Minibinder mutations against a Fido domain-containing protein

The target is a Fido domain-containing protein from Bacilli, possibly just one domain of it: MRYLTEPEIIMLNGLLIKKYSPMEPIGVVEPNSLNMSVELPKQVVFNQELYPSIPEKAGILYKNLVIKHCFANANKRTALASLGLFLKYNGWQLLAGNKDAEDFTVAIALDSNMALTTISNWIEKNSAMPKIR

The starting design is a 65-residue minibinder: MSEKEKLVKELKKILKKATGSSVSDEFLEAVKENFSIKSLKEALEYYKKDPKKGLKTYKEFVESN

This is the structural model for those sequences.
């Protein structure tokens, strides 16, 4: 299992800002929320992973990066890019078109109470999984 | 060594100096694939002025407050 780190997500945020909105300020504005977003996929409670599957791990990372406002700017863009990279690290590939993925990211932002299962199901339906052995 | 390779190596060094952690080689490959030389140079210029500007981690925030 490979996880994104805080430095990787922070660098990804800064690069996305310079690519798409270079006049916007770069910064982490909620560092405790960023730490939680990075650590939640790894959590173990009572010797059981809290998020055992790749779609669930990806989903909780993605959801929190959308809704917790960790960065001054590009939170939605950073969340979506982080989702894609996390899946890729673990042998998956997000296949959703850019418009579809952006629309779903906005849907998460508009409904902070969206169930993780809604998000993890969307990830699973819209990704190529490791299949052939 | 290509110009992108030099730029991402510099970004890696700045990040390690600012946060104490390295980024993965797979991350750096993704950066080279998805960001232009212009974007990488602009990010480098931004971080070189103050490596901790915008790179503050949770640990540094807690310790500074």
């Amino acid at each position: 299992m490979r996880y994104l780190t805080e430095p990787e997500i922070i660098m990804l945020n800064g690069l996305l800002i310079k690519k798409y909105s270079p006049m916007e300020p770069i910064g982490v504005v909620e560092p405790n929320s960023l730490n939680m977003s990075v650590e939640l996929p790894k959590q173990v409670v009572f010797n059981q992973e809290l998020y055992p599957s790749i779609p669930e791990k990806a989903g909780i990372l993605y959801k929190n990066l959308v809704i917790k406002h960790c960065f001054a700017n590009a939170n939605k863009r950073t969340a979506l890019a982080s989702l894609g990279l996390f899946l890729k690290y673990n042998g998956w590939q997000l296949l959703a078109g850019n418009k579809d993925a952006e629309d779903f990211t906005v849907a998460i932002a508009l409904d902070s109470n969206m169930a993780l299962t809604t998000i993890s199901n969307w990830i699973e339906k819209n990704s190529a999984m490791p299949k052939i052995r | 060594m290509s110009e992108k390779e030099k730029l991402v190596k510099e970004l890696k060094k700045i990040l390690k100096k600012a946060t104490g952690s390295s980024v993965s080689d797979e991350f750096l490959e993704a950066v080279k694939e998805n960001f232009s030389i212009k974007s990488l140079k602009e990010a480098l210029e931004y971080y070189k002025k103050d490596p901790k500007k915008g790179l503050k981690t949770y640990k540094e925030f807690v310790e500074s407050n």

The site is mostly helical. Target residues Pro7, Ile10, Met11, Leu12, Leu15, Leu16 and Leu85 offer nonpolar surface, as do Ile26 and Pro31, alongside the charged Arg2, Glu8, Lys18, Lys19 and Lys88. Nothing here comes from an experiment: every structure and outcome is a prediction.

Each candidate is made by mutating the running best, which is initially the starting design.

1. What do F27V, Y47Q and L55A do together? Binder Phe27, in helix 2, lies against target Glu8, Met11, Leu12 and Leu85. Binder Tyr47, in helix 3, grazes target Ile10, Gly14 and Ile26, and loop residue Leu55 rests on target Ile10. Result: The modelled interface deteriorates sharply, leaving no reliable pose. Lost nonpolar bulk is a likely cause, though no single mutation can be blamed.

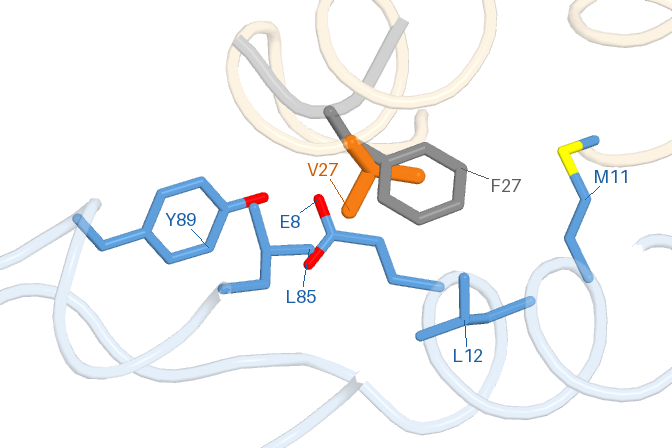
F27V near target Met11, Leu12 and Leu85, with the old side chain gray, the new one orange and target residues blue. Dashes in these pictures mark polar contacts in a single prediction; only those that persist from model to model count as bonds in the text.

2. How does F27K fare alone, replacing the ring that meets target Met11, Leu12 and Leu85 beside Glu8? Result: The binder cannot be placed with confidence, and the modelled interface deteriorates greatly. Burying a charge among nonpolar side chains probably costs more than any attraction to target Glu8 repays.

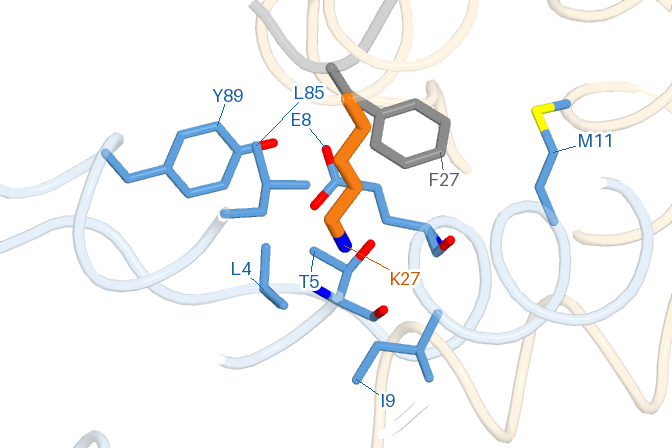
F27K with target Glu8, Met11, Leu85 and Tyr89.

3. What follows from Y58R in helix 4, where the tyrosine contacts target Pro31, Asn32 and Asn35? Result: The modelled interface deteriorates. Arginine reaches the same target residues, so the contacts alone do not explain the decline.

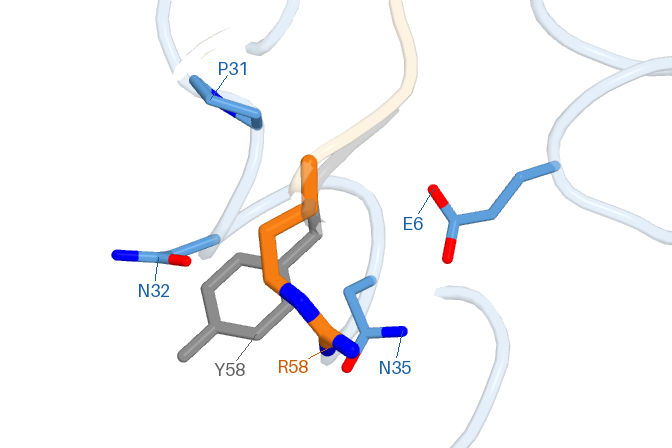
Y58R beside target Pro31, Asn32 and Asn35.

4. What happens when F35Y adds a hydroxyl to the loop phenylalanine nestled against target Leu12, Leu15, Leu16 and Lys19? Result: The modelled interface deteriorates severely, and the pose becomes uncertain. The hydroxyl may face the leucines, giving up water without finding a hydrogen-bond partner.

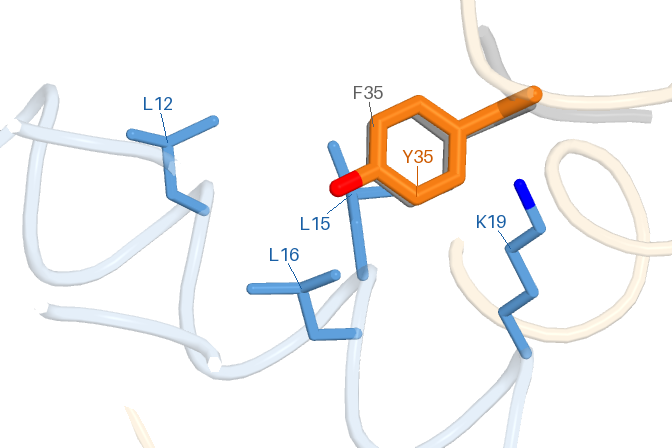
F35Y among target Leu12, Leu15, Leu16 and Lys19.

5. What about Y46F, which removes the hydroxyl from a helix 3 ring resting on target Lys18 and Ile26? Result: The modelled interface holds about level, and the mutation is not kept. Phenylalanine retains these partners, suggesting that the hydroxyl contributes little.

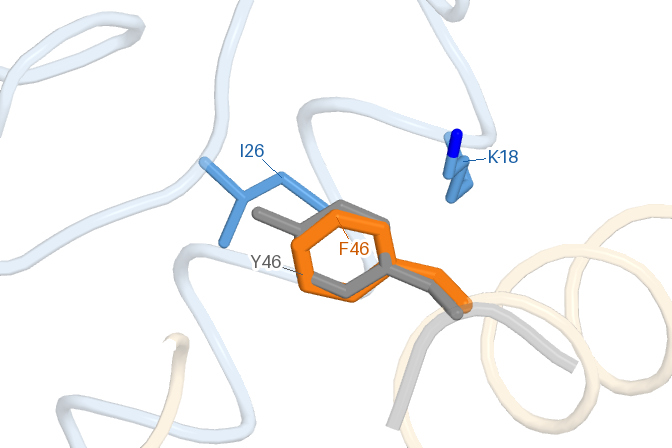
Y46F next to target Lys18 and Ile26.

6. How do T19G, E26S and S39W act in combination? Binder Thr19, in helix 1, brushes target Pro7. Binder Glu26, in helix 2, forms a salt bridge with target Arg2 and leans on target Tyr89, while Ser39, in helix 3, just reaches target Lys18 and Lys19. Result: A large deterioration of the modelled interface leaves no dependable pose. Removing the salt bridge, loosening a helix with glycine or crowding the site with tryptophan could each contribute.

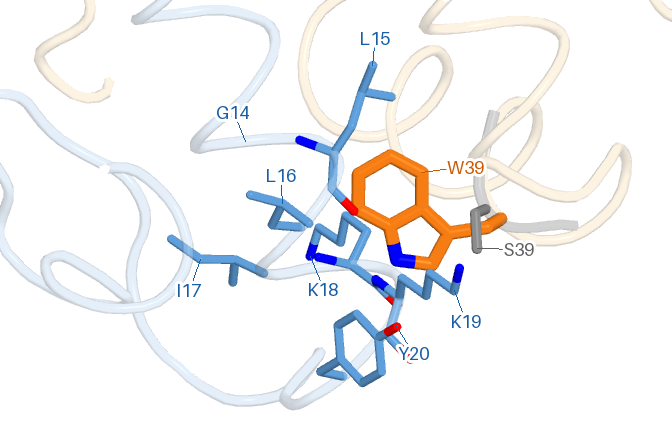
S39W near target Leu15, Lys18 and Lys19.

7. What does Y58L do, putting leucine where the tyrosine meets target Pro31, Asn32 and Asn35? Result: The modelled interface deteriorates steeply, and no convincing placement emerges. In this sequence background, the binder may depend on the reach of the larger ring.

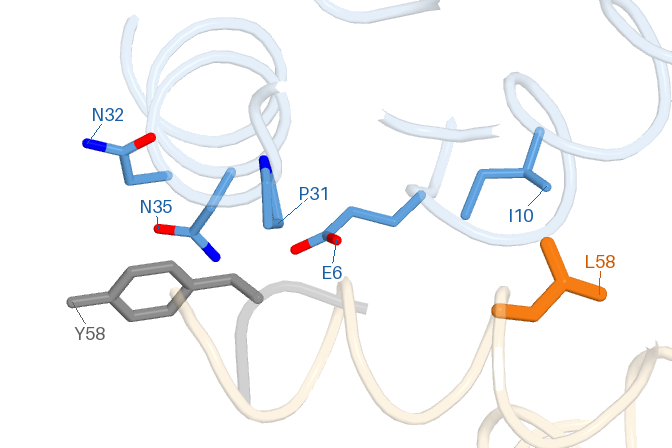
Y58L with target Pro31, Asn32 and Asn35.

8. What comes of L15F, which enlarges a helix 1 side chain lying on target Pro7 and Met11? Result: The modelled interface improves, and this candidate becomes the running best. Binder Phe15 sits against target Ile10 and Met11, and binder Val23 now also reaches that methionine, while binder Tyr58 lets go of target Asn32 and Asn35. The broad ring plausibly covers this nonpolar patch more fully.

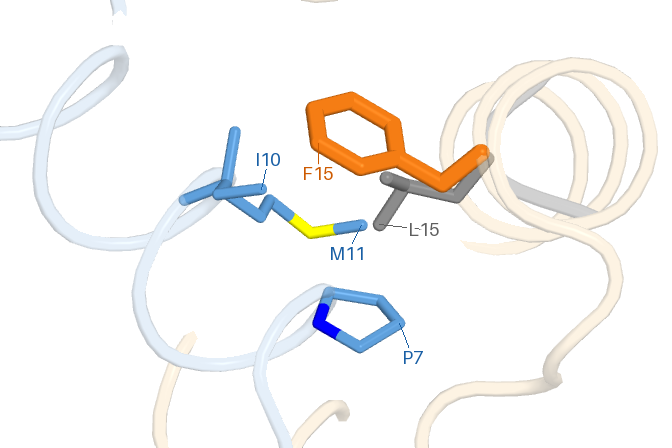
L15F beside target Pro7, Ile10 and Met11.

9. How does F35W fare where the loop phenylalanine contacts target Leu12, Leu15, Leu16 and Lys19? Result: The modelled interface is about as good as before, so Phe35 stays. Tryptophan loses target Leu12, keeps the other partners and hydrogen-bonds to the backbone of target Leu15. The pose shifts: binder Phe15 trades target Ile10 for Pro7 and Glu8, binder Leu11 gains target Leu15, and binder Val23 leaves target Pro7 and Met11. Gains and losses seem to cancel, and size alone is unlikely to explain the tyrosine result.

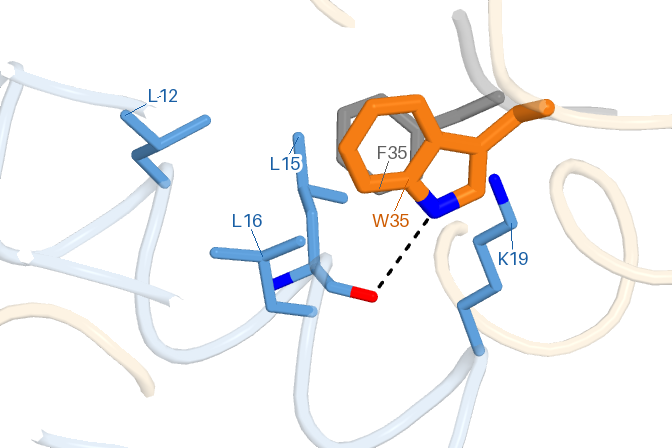
F35W among target Leu12, Leu15, Leu16 and Lys19.

10. What is the joint effect of E42T, Y46I and Y58R? In helix 3, Glu42 skims target Lys18 and Tyr46 rests on target Lys18 and Ile26. Binder Tyr58 now only grazes target Val28 and Pro31. Result: The modelled interface deteriorates greatly. Thr42 still skims the lysine, Ile46 loses target Ile26, and Arg58 contacts target Pro31 and Asn35. Farther away, binder Ser24 loses its hydrogen bonds to target Glu8, and binder Thr19 leaves target Pro7. These losses may explain the decline, but the mutations' shares cannot be separated.

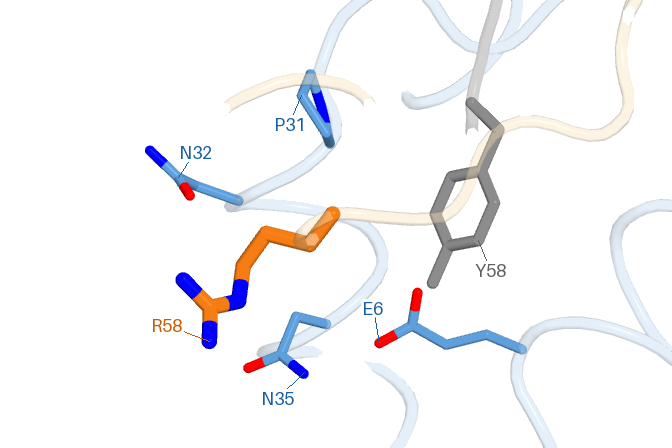
Y58R near target Glu6, Pro31, Asn32 and Asn35.

11. What if F27D replaces the ring set against target Glu8, Met11, Leu12 and Leu85, at a position that also has a backbone hydrogen bond to target Tyr89? Result: The modelled interface deteriorates drastically, with no trustworthy pose. Aspartate probably leaves the nonpolar surface uncovered while bringing a like charge close to target Glu8.

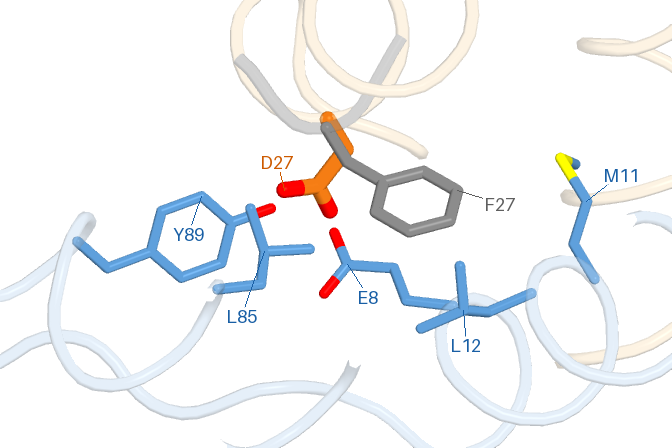
F27D with target Glu8, Met11, Leu12 and Leu85.

12. How do S22T, F27K and Y58N fare together? Binder loop residue Ser22 lightly touches target Thr5, Phe27 covers the patch around target Leu12, and Tyr58 brushes target Val28 and Pro31. Result: The binder's position is unresolved, and the modelled interface deteriorates heavily. F27K did similar damage alone in the starting design, so it may be sufficient here.

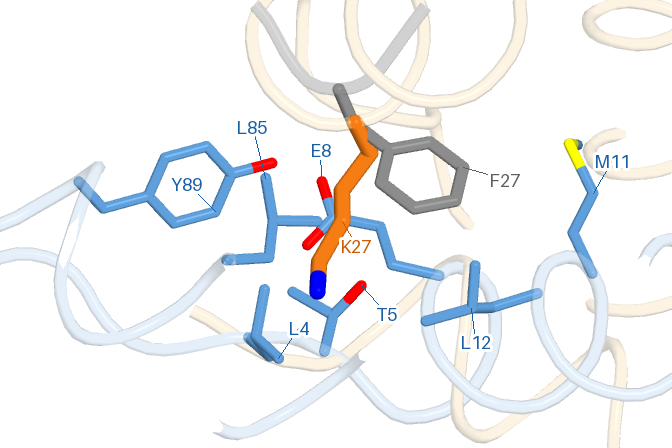
F27K among target Glu8, Met11, Leu12 and Tyr89.

13. What happens with F15M, S24E and Y47Q? Binder Phe15 contacts target Ile10 and Met11, loop residue Ser24 hydrogen-bonds to target Glu8, and Tyr47 skims target Ile10, Gly14 and Ile26. Result: The modelled interface deteriorates sharply, and no reliable pose remains. Repulsion between the new glutamate and target Glu8 is one possible cause, and the loss of aromatic surface is another.

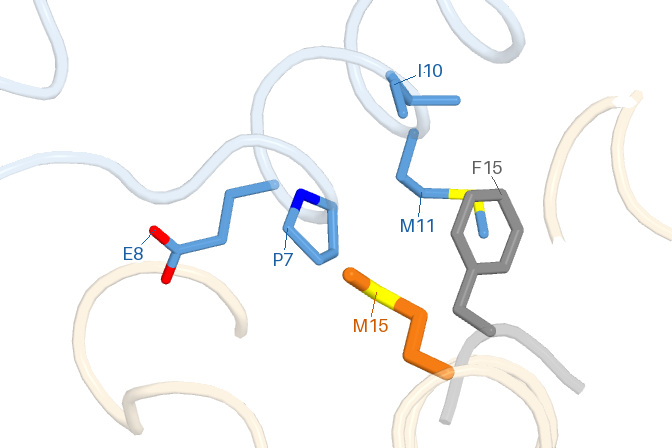
F15M beside target Pro7, Glu8, Ile10 and Met11.

14. What do K12I, E26K and F27H bring? Binder Lys12, in helix 1, just reaches target Met11, Glu26 pairs with target Arg2, and Phe27 lies against target Met11, Leu12 and their neighbours. Result: The modelled interface deteriorates severely, and the binder sits differently. Ile12 and Lys26 find no consistent partner, while His27 merely grazes target Ile26. Charge reversal and a smaller, more polar ring probably combine to dislodge helix 2.

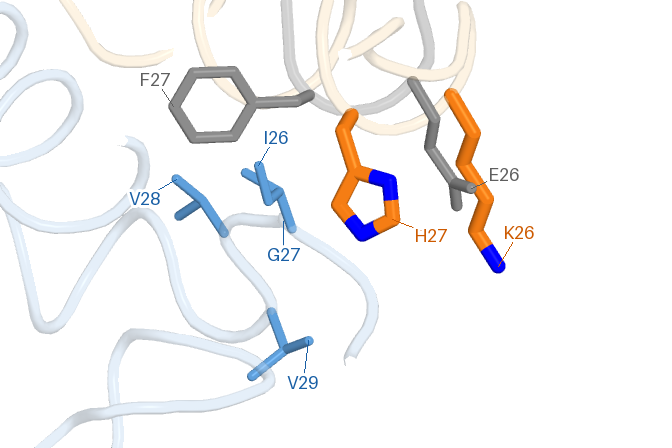
F27H and E26K, shown with target Ile26, Gly27, Val28 and Val29.

15. What does S24H do in the loop where serine hydrogen-bonds to target Glu8 through its backbone and side chain? Result: The modelled interface is essentially unchanged, and serine is retained. Histidine makes the same kinds of bonds, although binder Thr19 slips away from target Pro7. Hydrogen bonding seems to matter more than size here.

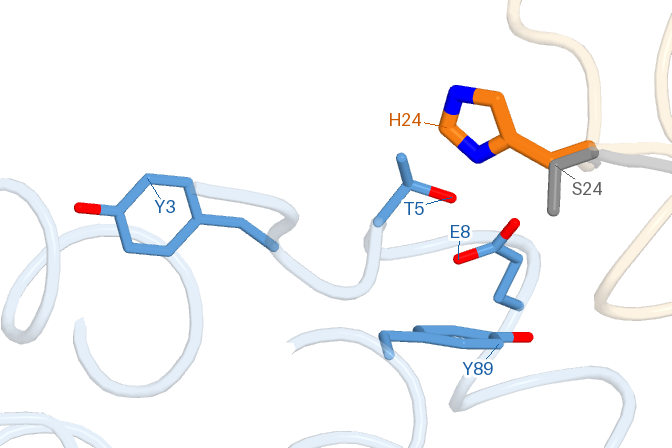
S24H near target Tyr3, Thr5, Glu8 and Tyr89.

16. How do S39V, Y58L and F61Y act together? Binder Ser39 brushes target Lys18 and Lys19, Tyr58 grazes target Val28 and Pro31, and Phe61, in helix 4, rests on that proline. Result: The modelled interface improves, making this candidate the running best. Val39 settles against the lysines, Leu58 lightly touches the proline, and Tyr61 stays against it. Binder Glu26 gains a backbone hydrogen bond to target Tyr89. Valine may suit the lysines' hydrocarbon stems, but no mutation can be credited individually. Y58L, damaging alone in candidate 7, may be tolerated because position 58 is less engaged after L15F, or because the accompanying mutations compensate.

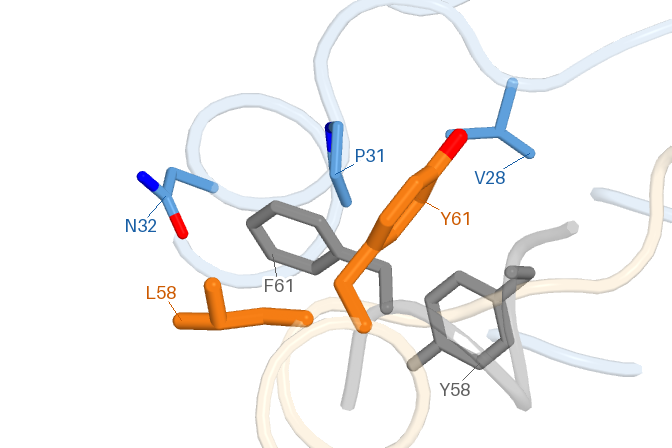
Y58L and F61Y with target Val28, Pro31 and Asn32.

The best design overall is candidate 16, which carries L15F, S39V, Y58L and F61Y. Its modelled interface is confidently predicted and greatly improved over the start: MSEKEKLVKELKKIFKKATGSSVSDEFLEAVKENFSIKVLKEALEYYKKDPKKGLKTLKEYVESN

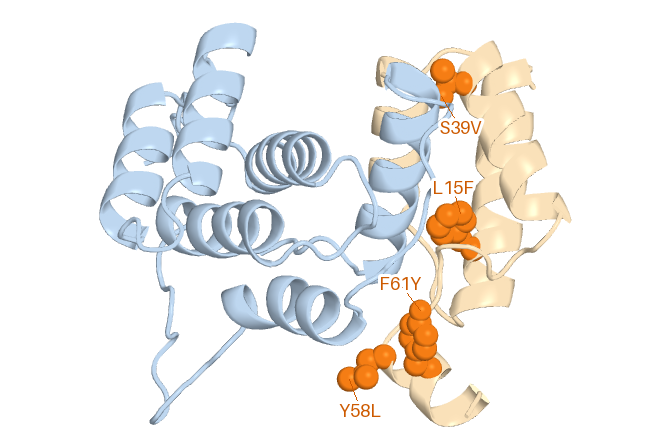
The whole final complex, with the target pale blue, the binder pale orange and side chains that differ from the start as orange spheres.

What does this target want from a binder? The predictions favor aromatic side chains over its nonpolar helical surface: binder Phe27 on target Met11, Leu12 and Leu85, binder Phe15 on target Ile10 and Met11, and phenylalanine or tryptophan at binder position 35 on target Leu15 and Leu16. Tyrosine or phenylalanine at position 46 spans target Lys18 and Ile26. Binder Val39, Leu58 and Tyr61 are favored as a set alongside Phe15.

Around this core, the favored models keep a hydrogen-bonding serine or histidine at binder position 24 for target Glu8, and salt bridges from binder Glu26 and Glu33 to target Arg2 and Lys88, respectively. The predictions argue most clearly against a charge at position 27 and tyrosine at 35, and against swapping Tyr58 alone for arginine or leucine in the starting design. Valine or histidine at 27, glutamate at 24, isoleucine at 46 and loss of the acid at 26 also look unfavorable, though that evidence comes only from combined mutations.